The target is the regulatory protein RecX from Aliagarivorans.

Target sequence: MTTPKAAVSAAMQLLSRRNYSEQQLFQKLLTKDFSDEQAQLACDYAIENGWLNDRIYAEQLVRSQFSKAYGPKRASMYLQSKGIAANLASEIVAEPDWDWYAALEKAFHRKYTASDLKNWQQRSKVSAYLYRRGFASDLINILYQEVTSEDGE

Starting minibinder sequence: MSEEDRRLIEEAKERLAELQEEKSEAVRRSRRRGQTEPSPDTAQLAFKIKIARARLQFLTESA

Folding the sequences together gives this model.
């Protein structure tokens, strides 16, 4: 199988500018008028050389979302929007290295305090905000127990 | 060597030089902030330089 020199060179140029998922790079090469076969062979060449790696890219993307205090559901959707396969996105966000509770605490304390949890209507508002940031109800309820228990509320 | 090959090689040289300068600036910026370890920016630029250098070699060997 002959390596398509022009497509491989274009892939290297693109990868020298930023990271891509395999799906993103493939599609980008198609916009440069390479054939499906040429684009796939160029992606395969980049994978073989270690320049294209969906797992490494996905971990970088989750780290960026985690640093912004987003939750795992939103991080997983973000990965998929970048062309990461759904099963890999689920695996990466489930890795134990991500302290999602710490991200939840950070998100909560940027905008709220324990006094915002005094009644059902106030908790509902806070929960909706935290849901939109990608946190699940079981973790949110743990946060509420910790925050109100410590303050006597 | 075709005119297109020459143009691509020159573009690859220019890209490599751009990345090397960006990395030099990132290192200087880190030192001004008192950091002794490579920043994430510096590590990311080192990886891009590796790819850009590989591209230049790929083009020159295939020309």
């Amino acid at each position: 199988m002959t390596t398509p020199k022009a497509a491989v060179s274009a892939a290297m140029q693109l990868l020298s500018r930023r990271n891509y998922s395999e799906q993103q790079l493939f599609q980008k090469l198609l916009t440069k008028d390479f054939s499906d076969e040429q684009a796939q062979l160029a992606c395969d060449y980049a994978i073989e050389n270690g320049w294209l790696n969906d797992r490494i890219y996905a971990e970088q993307l989750v780290r960026s979302q985690f640093s912004k205090a987003y939750g795992p559901k939103r991080a997983s959707m973000y990965l998929q929007s970048k062309g990461i396969a759904a099963n890999l996105a689920s695996e990466i966000v489930a890795e134990p290295d991500w302290d999602w509770y710490a991200a939840l605490e950070k998100a909560f304390h940027r905008k709220y305090t324990a006094s915002d949890l005094k009644n059902w209507q106030q908790r509902s508002k806070v929960s909706a905000y935290l849901y939109r940031r990608g946190f699940a109800s079981d973790l949110i309820n743990i946060l509420y127990q910790e925050v109100t228990s410590e303050d006597g509320e | 060597m075709s005119e297109e090959d020459r143009r691509l090689i020159e573009e690859a040289k220019e890209r490599l030089a751009e990345l090397q300068e960006e990395k030099s600036e990132a290192v200087r910026r880190s030192r001004r902030r008192g950091q002794t370890e490579p920043s994430p920016d510096t590590a990311q630029l080192a990886f891009k330089i590796k790819i850009a250098r590989a591209r230049l070699q790929f083009l020159t060997e295939s020309a």

Every structure and binding outcome here comes from computational prediction, and none has been measured.

## Round 1

Q: Does p.Phe47Lys + p.Ser62Asn improve the binder's recognition of the target?

A: No, predicted recognition worsens. On the binder's second helix, Phe47 rests against target Trp51, and Ser62 against target Lys5. The variant cannot be placed reliably. Trading an aromatic ring for a charge beside tryptophan may be costly, but this round cannot separate the mutations. The starting design remains the current lead.

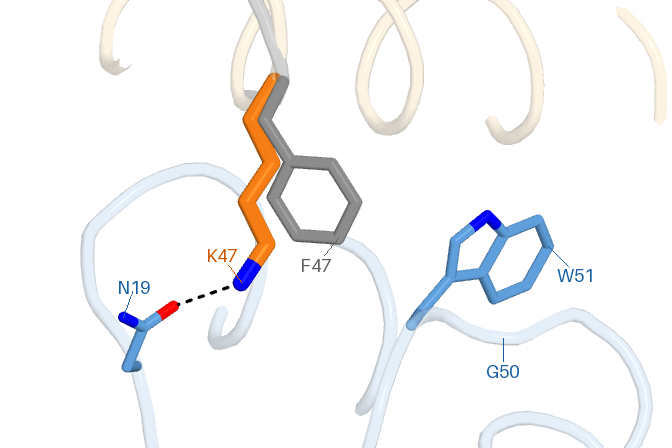
The p.Phe47Lys site, with the old side chain gray, the new one orange, and target Asn19, Gly50 and Trp51 blue. In every panel, a dashed line is a polar contact in that particular model; the discussion ignores those that don't recur across predictions.

## Round 2

Q: Consider p.Ser62Asn alone. Does it raise, lower, or preserve binding?

A: It preserves predicted binding. Asparagine, also small and polar, meets target Lys5 as serine does. This points to p.Phe47Lys as the likely problem in round 1. The current lead stays.

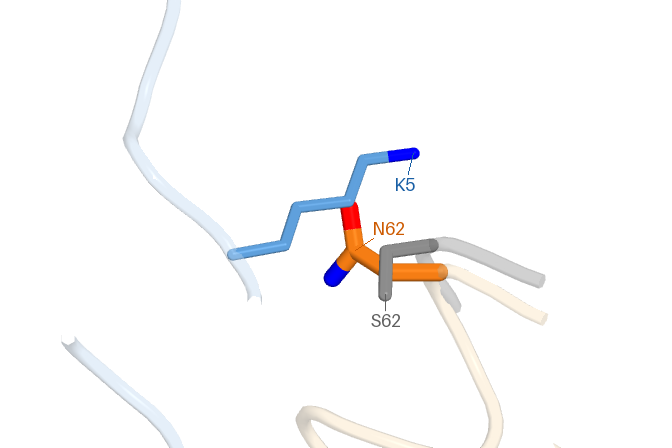
The p.Ser62Asn mutation beside target Lys5.

## Round 3

Q: In which direction does p.Ala52His shift affinity?

A: Downward; predicted affinity drops. Binder Ala52 only grazes target Ser16, whereas histidine hydrogen-bonds to it, and the first helix gains contacts with target Lys5 and Ala6. However, binder Arg15 loses its bond to the target Ser16 backbone, and binder Phe47 leaves target Trp51. The larger side chain seems to shift the binder, costing more than it gains.

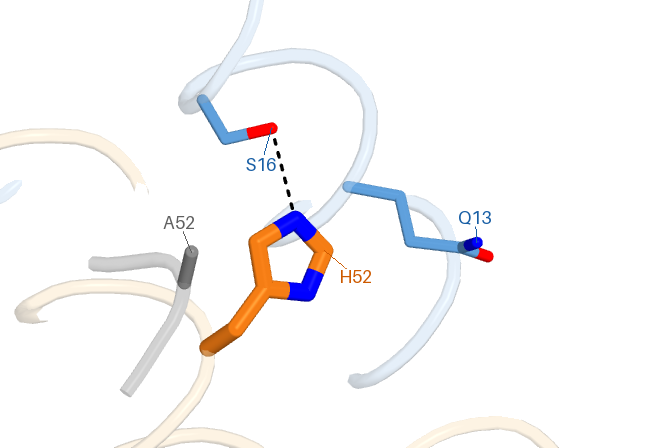
The p.Ala52His mutation with target Gln13 and Ser16.

## Round 4

Q: Does p.Phe47Tyr + p.Arg55Lys give better affinity than the current lead has?

A: No, predicted affinity is far poorer. Binder Arg55 hydrogen-bonds to the backbone and side chain of target Ser9 and lies against Met12 and Gln13. Lysine may not reproduce those bonds, while tyrosine adds a hydroxyl near target Trp51. No dependable complex emerges, and either mutation could be responsible.

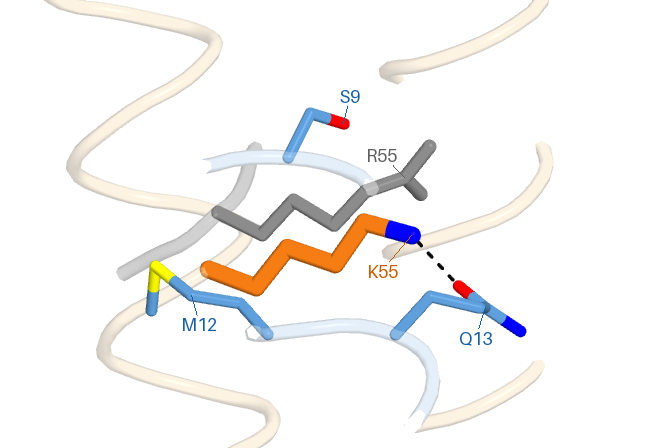
The p.Arg55Lys mutation with target Ser9, Met12 and Gln13.

## Round 5

Q: Is p.Leu19His + p.Phe47Asn affinity-enhancing, affinity-reducing, or affinity-neutral?

A: Affinity-reducing, by prediction. Leu19, on the binder's first helix, only brushes target Ser16, while binder Phe47 leans on target Trp51. The variant's placement is uncertain. Losing the aromatic ring is again a plausible cause, although the histidine may contribute.

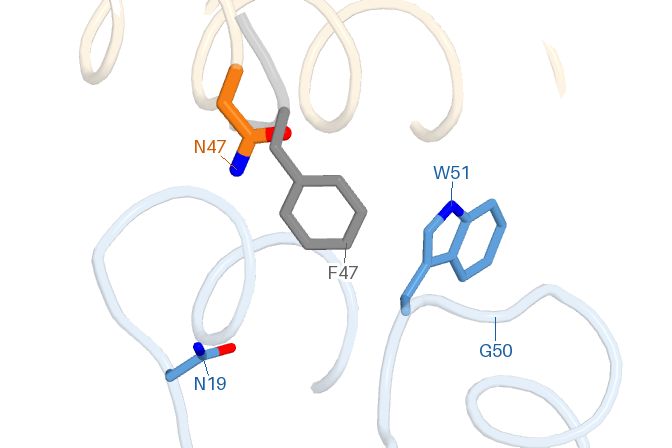
The p.Phe47Asn mutation with target Asn19, Gly50 and Trp51.

## Round 6

Q: Does p.Leu19Ile + p.Phe58Trp confer improved recognition of the target?

A: No, predicted recognition worsens sharply, leaving no trustworthy arrangement to inspect. Binder Phe58 sits among target Lys5, Val8, Met12 and Tyr45, where tryptophan may be too large. Isoleucine near target Ser16 could also unsettle the binder's first helix, so the cause remains open.

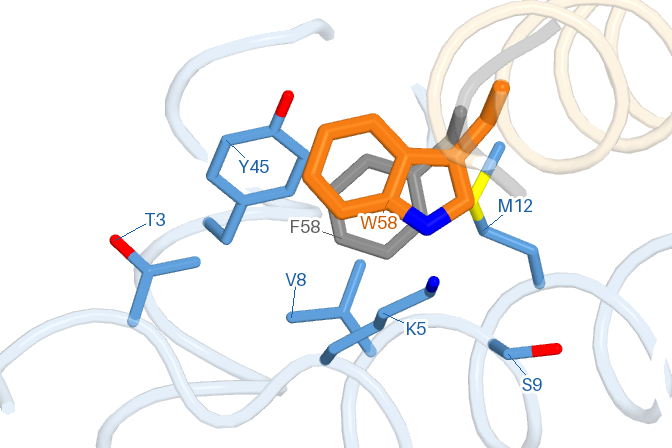
The p.Phe58Trp mutation amid target residues including Lys5, Val8, Met12 and Tyr45.

## Round 7

Q: Consider p.Ala54Tyr. Does it raise, lower, or preserve binding?

A: It greatly lowers predicted binding. The methyl group of binder Ala54 fits directly against target Trp51, and the tyrosine variant finds no convincing fit. There is probably too little room between helix and target for a ring.

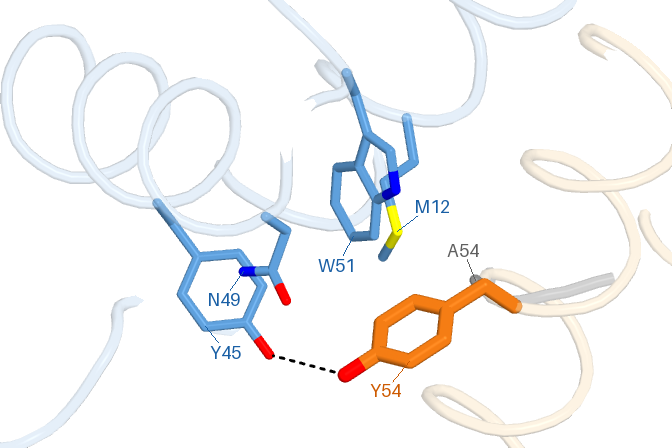
The p.Ala54Tyr mutation with target Met12, Tyr45, Asn49 and Trp51.

## Round 8

Q: Which way does p.Phe47Gln + p.Ala52Leu move affinity?

A: Downward, in the prediction. Glutamine removes the ring that meets target Trp51, and leucine adds bulk where alanine skims target Ser16. The new contacts cannot be assigned reliably. Both mutations echo earlier setbacks at these positions, but neither is isolated here.

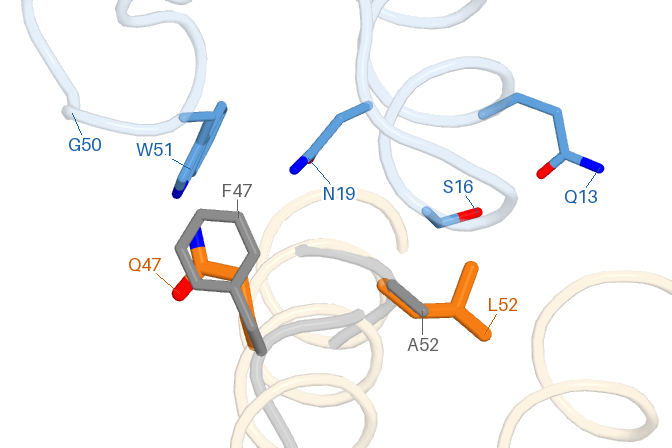
The p.Phe47Gln + p.Ala52Leu pair with target Gln13, Ser16, Asn19, Gly50 and Trp51.

## Round 9

Q: Does p.Phe58Leu give better affinity than the current lead has?

A: No, predicted affinity is about equal. Leucine gives up phenylalanine's contacts with target Lys5, Val8, Met12 and Tyr45 and touches Ser9 instead. The contacts do not explain why this costs so little, but the ring appears dispensable. The current lead keeps Phe58.

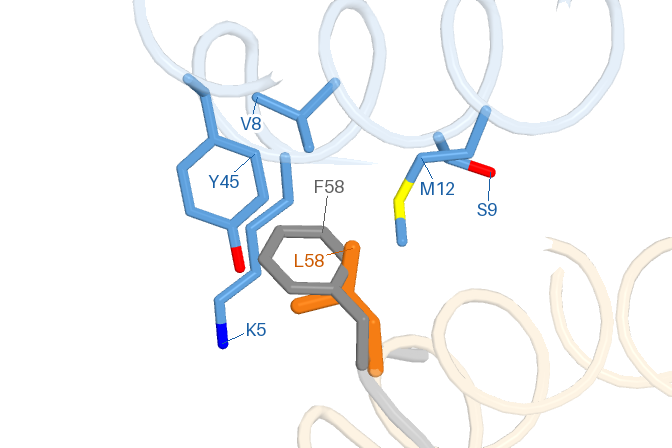
The p.Phe58Leu mutation with target Lys5, Val8, Ser9, Met12 and Tyr45.

## Round 10

Q: How would you categorise p.Leu59Pro: affinity-enhancing, affinity-reducing, or affinity-neutral?

A: Strongly affinity-reducing, as computed. Binder Leu59 has only a glancing contact with target Ser9, yet the variant cannot be positioned with confidence. Proline lacks the backbone hydrogen needed for helical bonding and probably distorts the second helix, which supplies most of the interface.

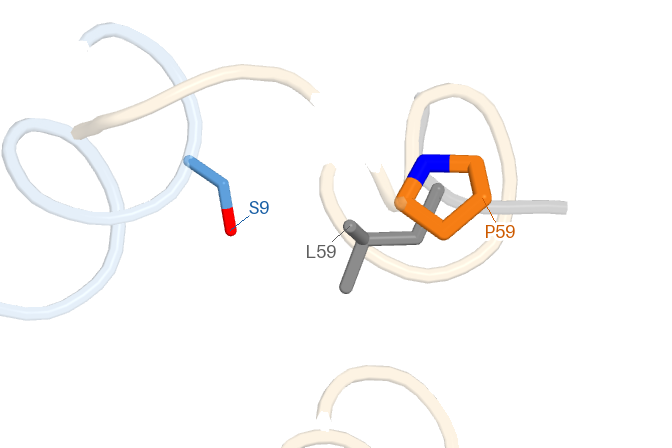
The p.Leu59Pro variant laid onto the earlier design's pose, beside target Ser9.

## Round 11

Q: Does p.Ile51Val improve recognition of the target?

A: No, modelled recognition worsens. Binder Ile51 nestles among target Met12, Leu15, Ser16 and Trp51, a largely hydrophobic patch. Valine is one carbon smaller and may underfill it, though the variant's complex is too uncertain to confirm this.

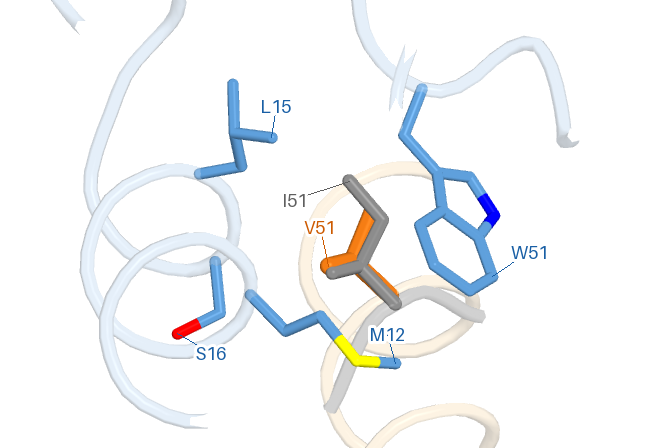
The p.Ile51Val mutation with target Met12, Leu15, Ser16 and Trp51.

## Round 12

Q: Consider p.Arg55His. Does it raise, lower, or preserve binding?

A: It raises predicted binding. Histidine keeps arginine's hydrogen bonds to target Ser9 and its contacts with Met12 and Gln13, and also settles against Ser9. Binder Ser62 loses its steady contact with target Lys5. A compact ring may do the same job with less flexibility to give up. This variant becomes the current lead.

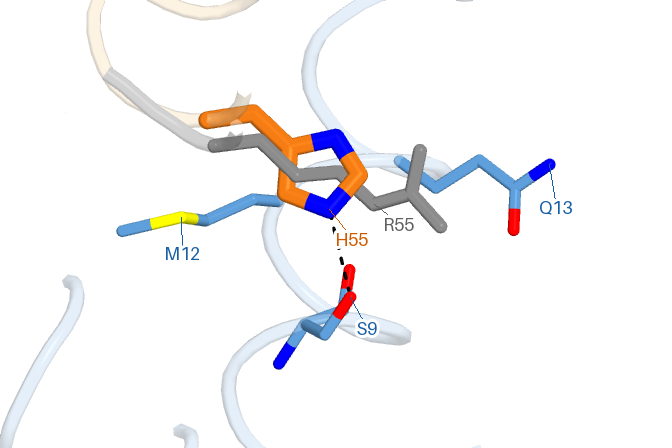
The p.Arg55His mutation with target Ser9, Met12 and Gln13.

## Round 13

Q: In which direction does p.Leu59Trp shift the current lead's affinity?

A: Steeply downward, by prediction. Where leucine hardly reaches target Ser9, tryptophan hydrogen-bonds to it and presses against both Ser9 and Lys5. Binder Arg15 also gains contact with target Ser16. These additions do not explain the loss; perhaps accommodating the bulky ring strains the helix or its fit.

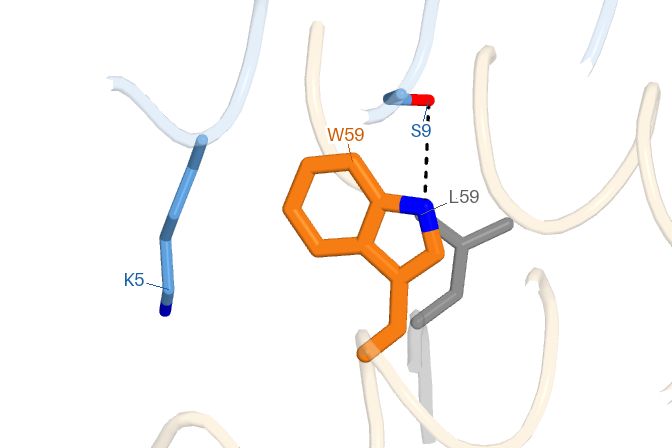
The p.Leu59Trp mutation with target Lys5 and Ser9.

## Round 14

Q: Does p.Arg15His give better affinity than the current lead has?

A: Yes, far better predicted affinity. Arg15, on the binder's first helix, hydrogen-bonds to the target Ser16 backbone but lies against target Arg17, another positive charge. Histidine keeps both contacts and adds a bond to that serine's side chain. Being mostly uncharged at neutral pH, it probably also relieves repulsion. The current lead now carries p.Arg15His + p.Arg55His.

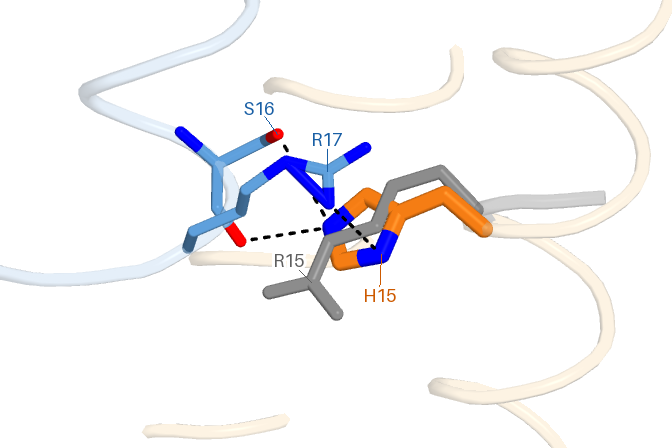
The p.Arg15His mutation with target Ser16 and Arg17.

## Round 15

Q: Is p.Lys48Phe + p.Ser62Asn affinity-enhancing, affinity-reducing, or affinity-neutral?

A: Affinity-enhancing, as modelled. Binder Lys48 touches target Ser16 and Arg17 and hydrogen-bonds to the latter's backbone. Phenylalanine loses that bond but extends across target Ser16, Arg17, Arg18 and Asn19, and removes a positive charge near the arginines. Binder Asn62 contacts and hydrogen-bonds to target Lys5, which serine scarcely reaches in the current lead, and binder Gln44 gains a bond to target Asn19.

Round 2 suggests that phenylalanine matters more, but asparagine's bond is new in this background, so the credit cannot be divided. Both mutations join the current lead.

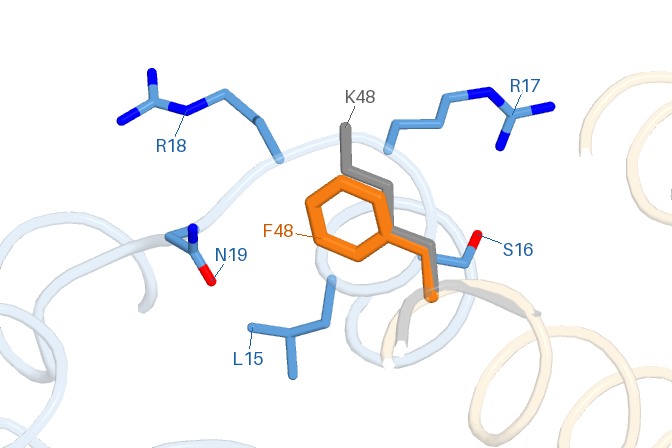
The p.Lys48Phe mutation with target Leu15, Ser16, Arg17, Arg18 and Asn19.

## Round 16

Q: Does p.Thr60Ile confer improved recognition of the target?

A: No, predicted recognition is essentially unaffected. Although position 60 lies on the binder's second helix, neither side chain engages the target consistently, so added hydrophobicity presumably finds no partner. The current lead keeps threonine.

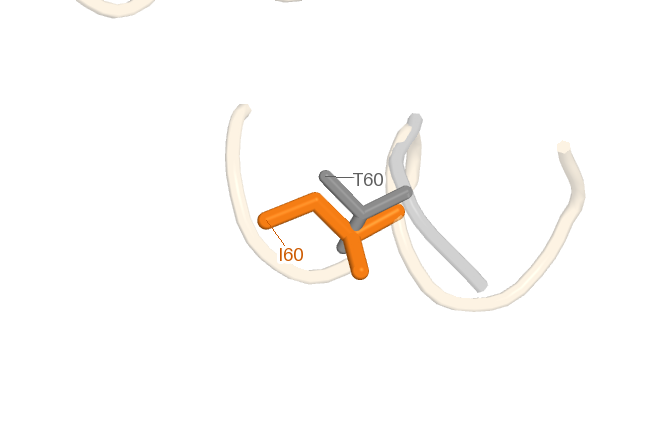
The p.Thr60Ile mutation, with no target residue near enough to draw.

## Round 17

Q: Which way does p.Gln35Glu move affinity?

A: Neither way; expected affinity is about unchanged. Position 35 lies in a binder loop, where neither glutamine nor glutamate makes lasting target contact. The new negative charge is probably too remote to matter, and it is not kept.

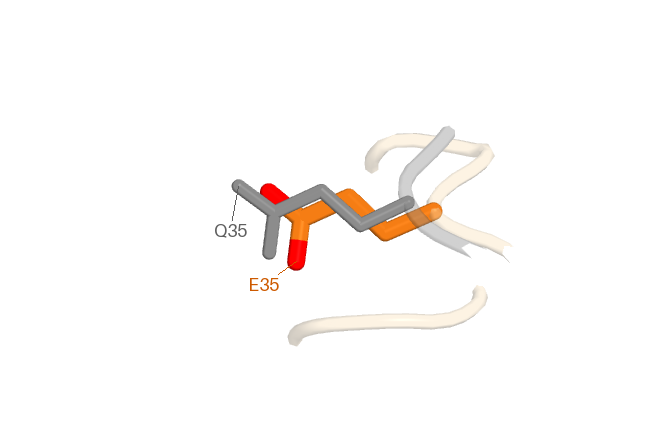
The p.Gln35Glu mutation, with no target residue close enough to show.

## Round 18

Q: Does p.Ile51Gln give better affinity than the current lead has?

A: No, far poorer predicted affinity. Glutamine still touches target Ser16 and Trp51 and even hydrogen-bonds to the tryptophan, but loses Met12 and Leu15. Binder Gln44 and Phe47 also lose their respective contacts with target Asn19 and Trp51. Together with the valine result, this suggests that the site needs both sufficient size and hydrophobicity.

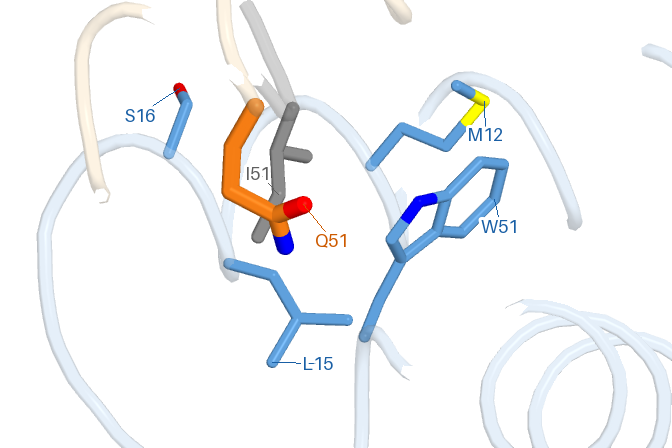
The p.Ile51Gln mutation with target Met12, Leu15, Ser16 and Trp51.

## What this target wants from a binder

The best design carries p.Arg15His + p.Lys48Phe + p.Arg55His + p.Ser62Asn. It is predicted to bind far better than the starting design, with a confidently modelled interface.

Final sequence: MSEEDRRLIEEAKEHLAELQEEKSEAVRRSRRRGQTEPSPDTAQLAFFIKIARAHLQFLTENA

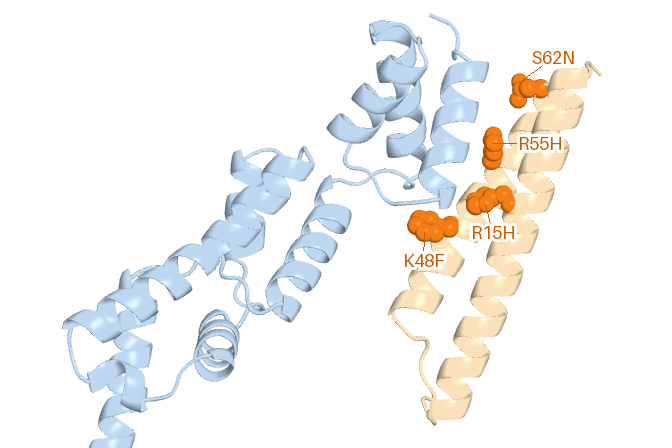
The whole final complex, with the target pale blue, the binder pale orange, and side chains that differ from the start as orange spheres.

The predictions favor a closely fitted hydrophobic centre on the binder's second helix: aromatic Phe47 and small Ala54 against target Trp51, with binder Ile51 reaching target Met12 and Leu15 as well. The case for Phe47 is indirect, since it changes only alongside other mutations. Binder position 58 accepts phenylalanine or leucine.

Around that centre, they favor compact hydrogen-bonding side chains, with binder His15 at target Ser16 and binder His55 at target Ser9. Binder Phe48 along target Ser16 to Asn19 and binder Asn62 at target Lys5 are favored as a pair, accompanied by a bond from binder Gln44 to target Asn19.

They argue against positive charge near target Arg17, bulk at binder positions 52 and 54, a smaller or polar residue at 51, and proline or tryptophan at 59. An extra hydrogen bond is no guarantee: His52, Trp59 and Gln51 on the binder each make one, and each lowers predicted affinity.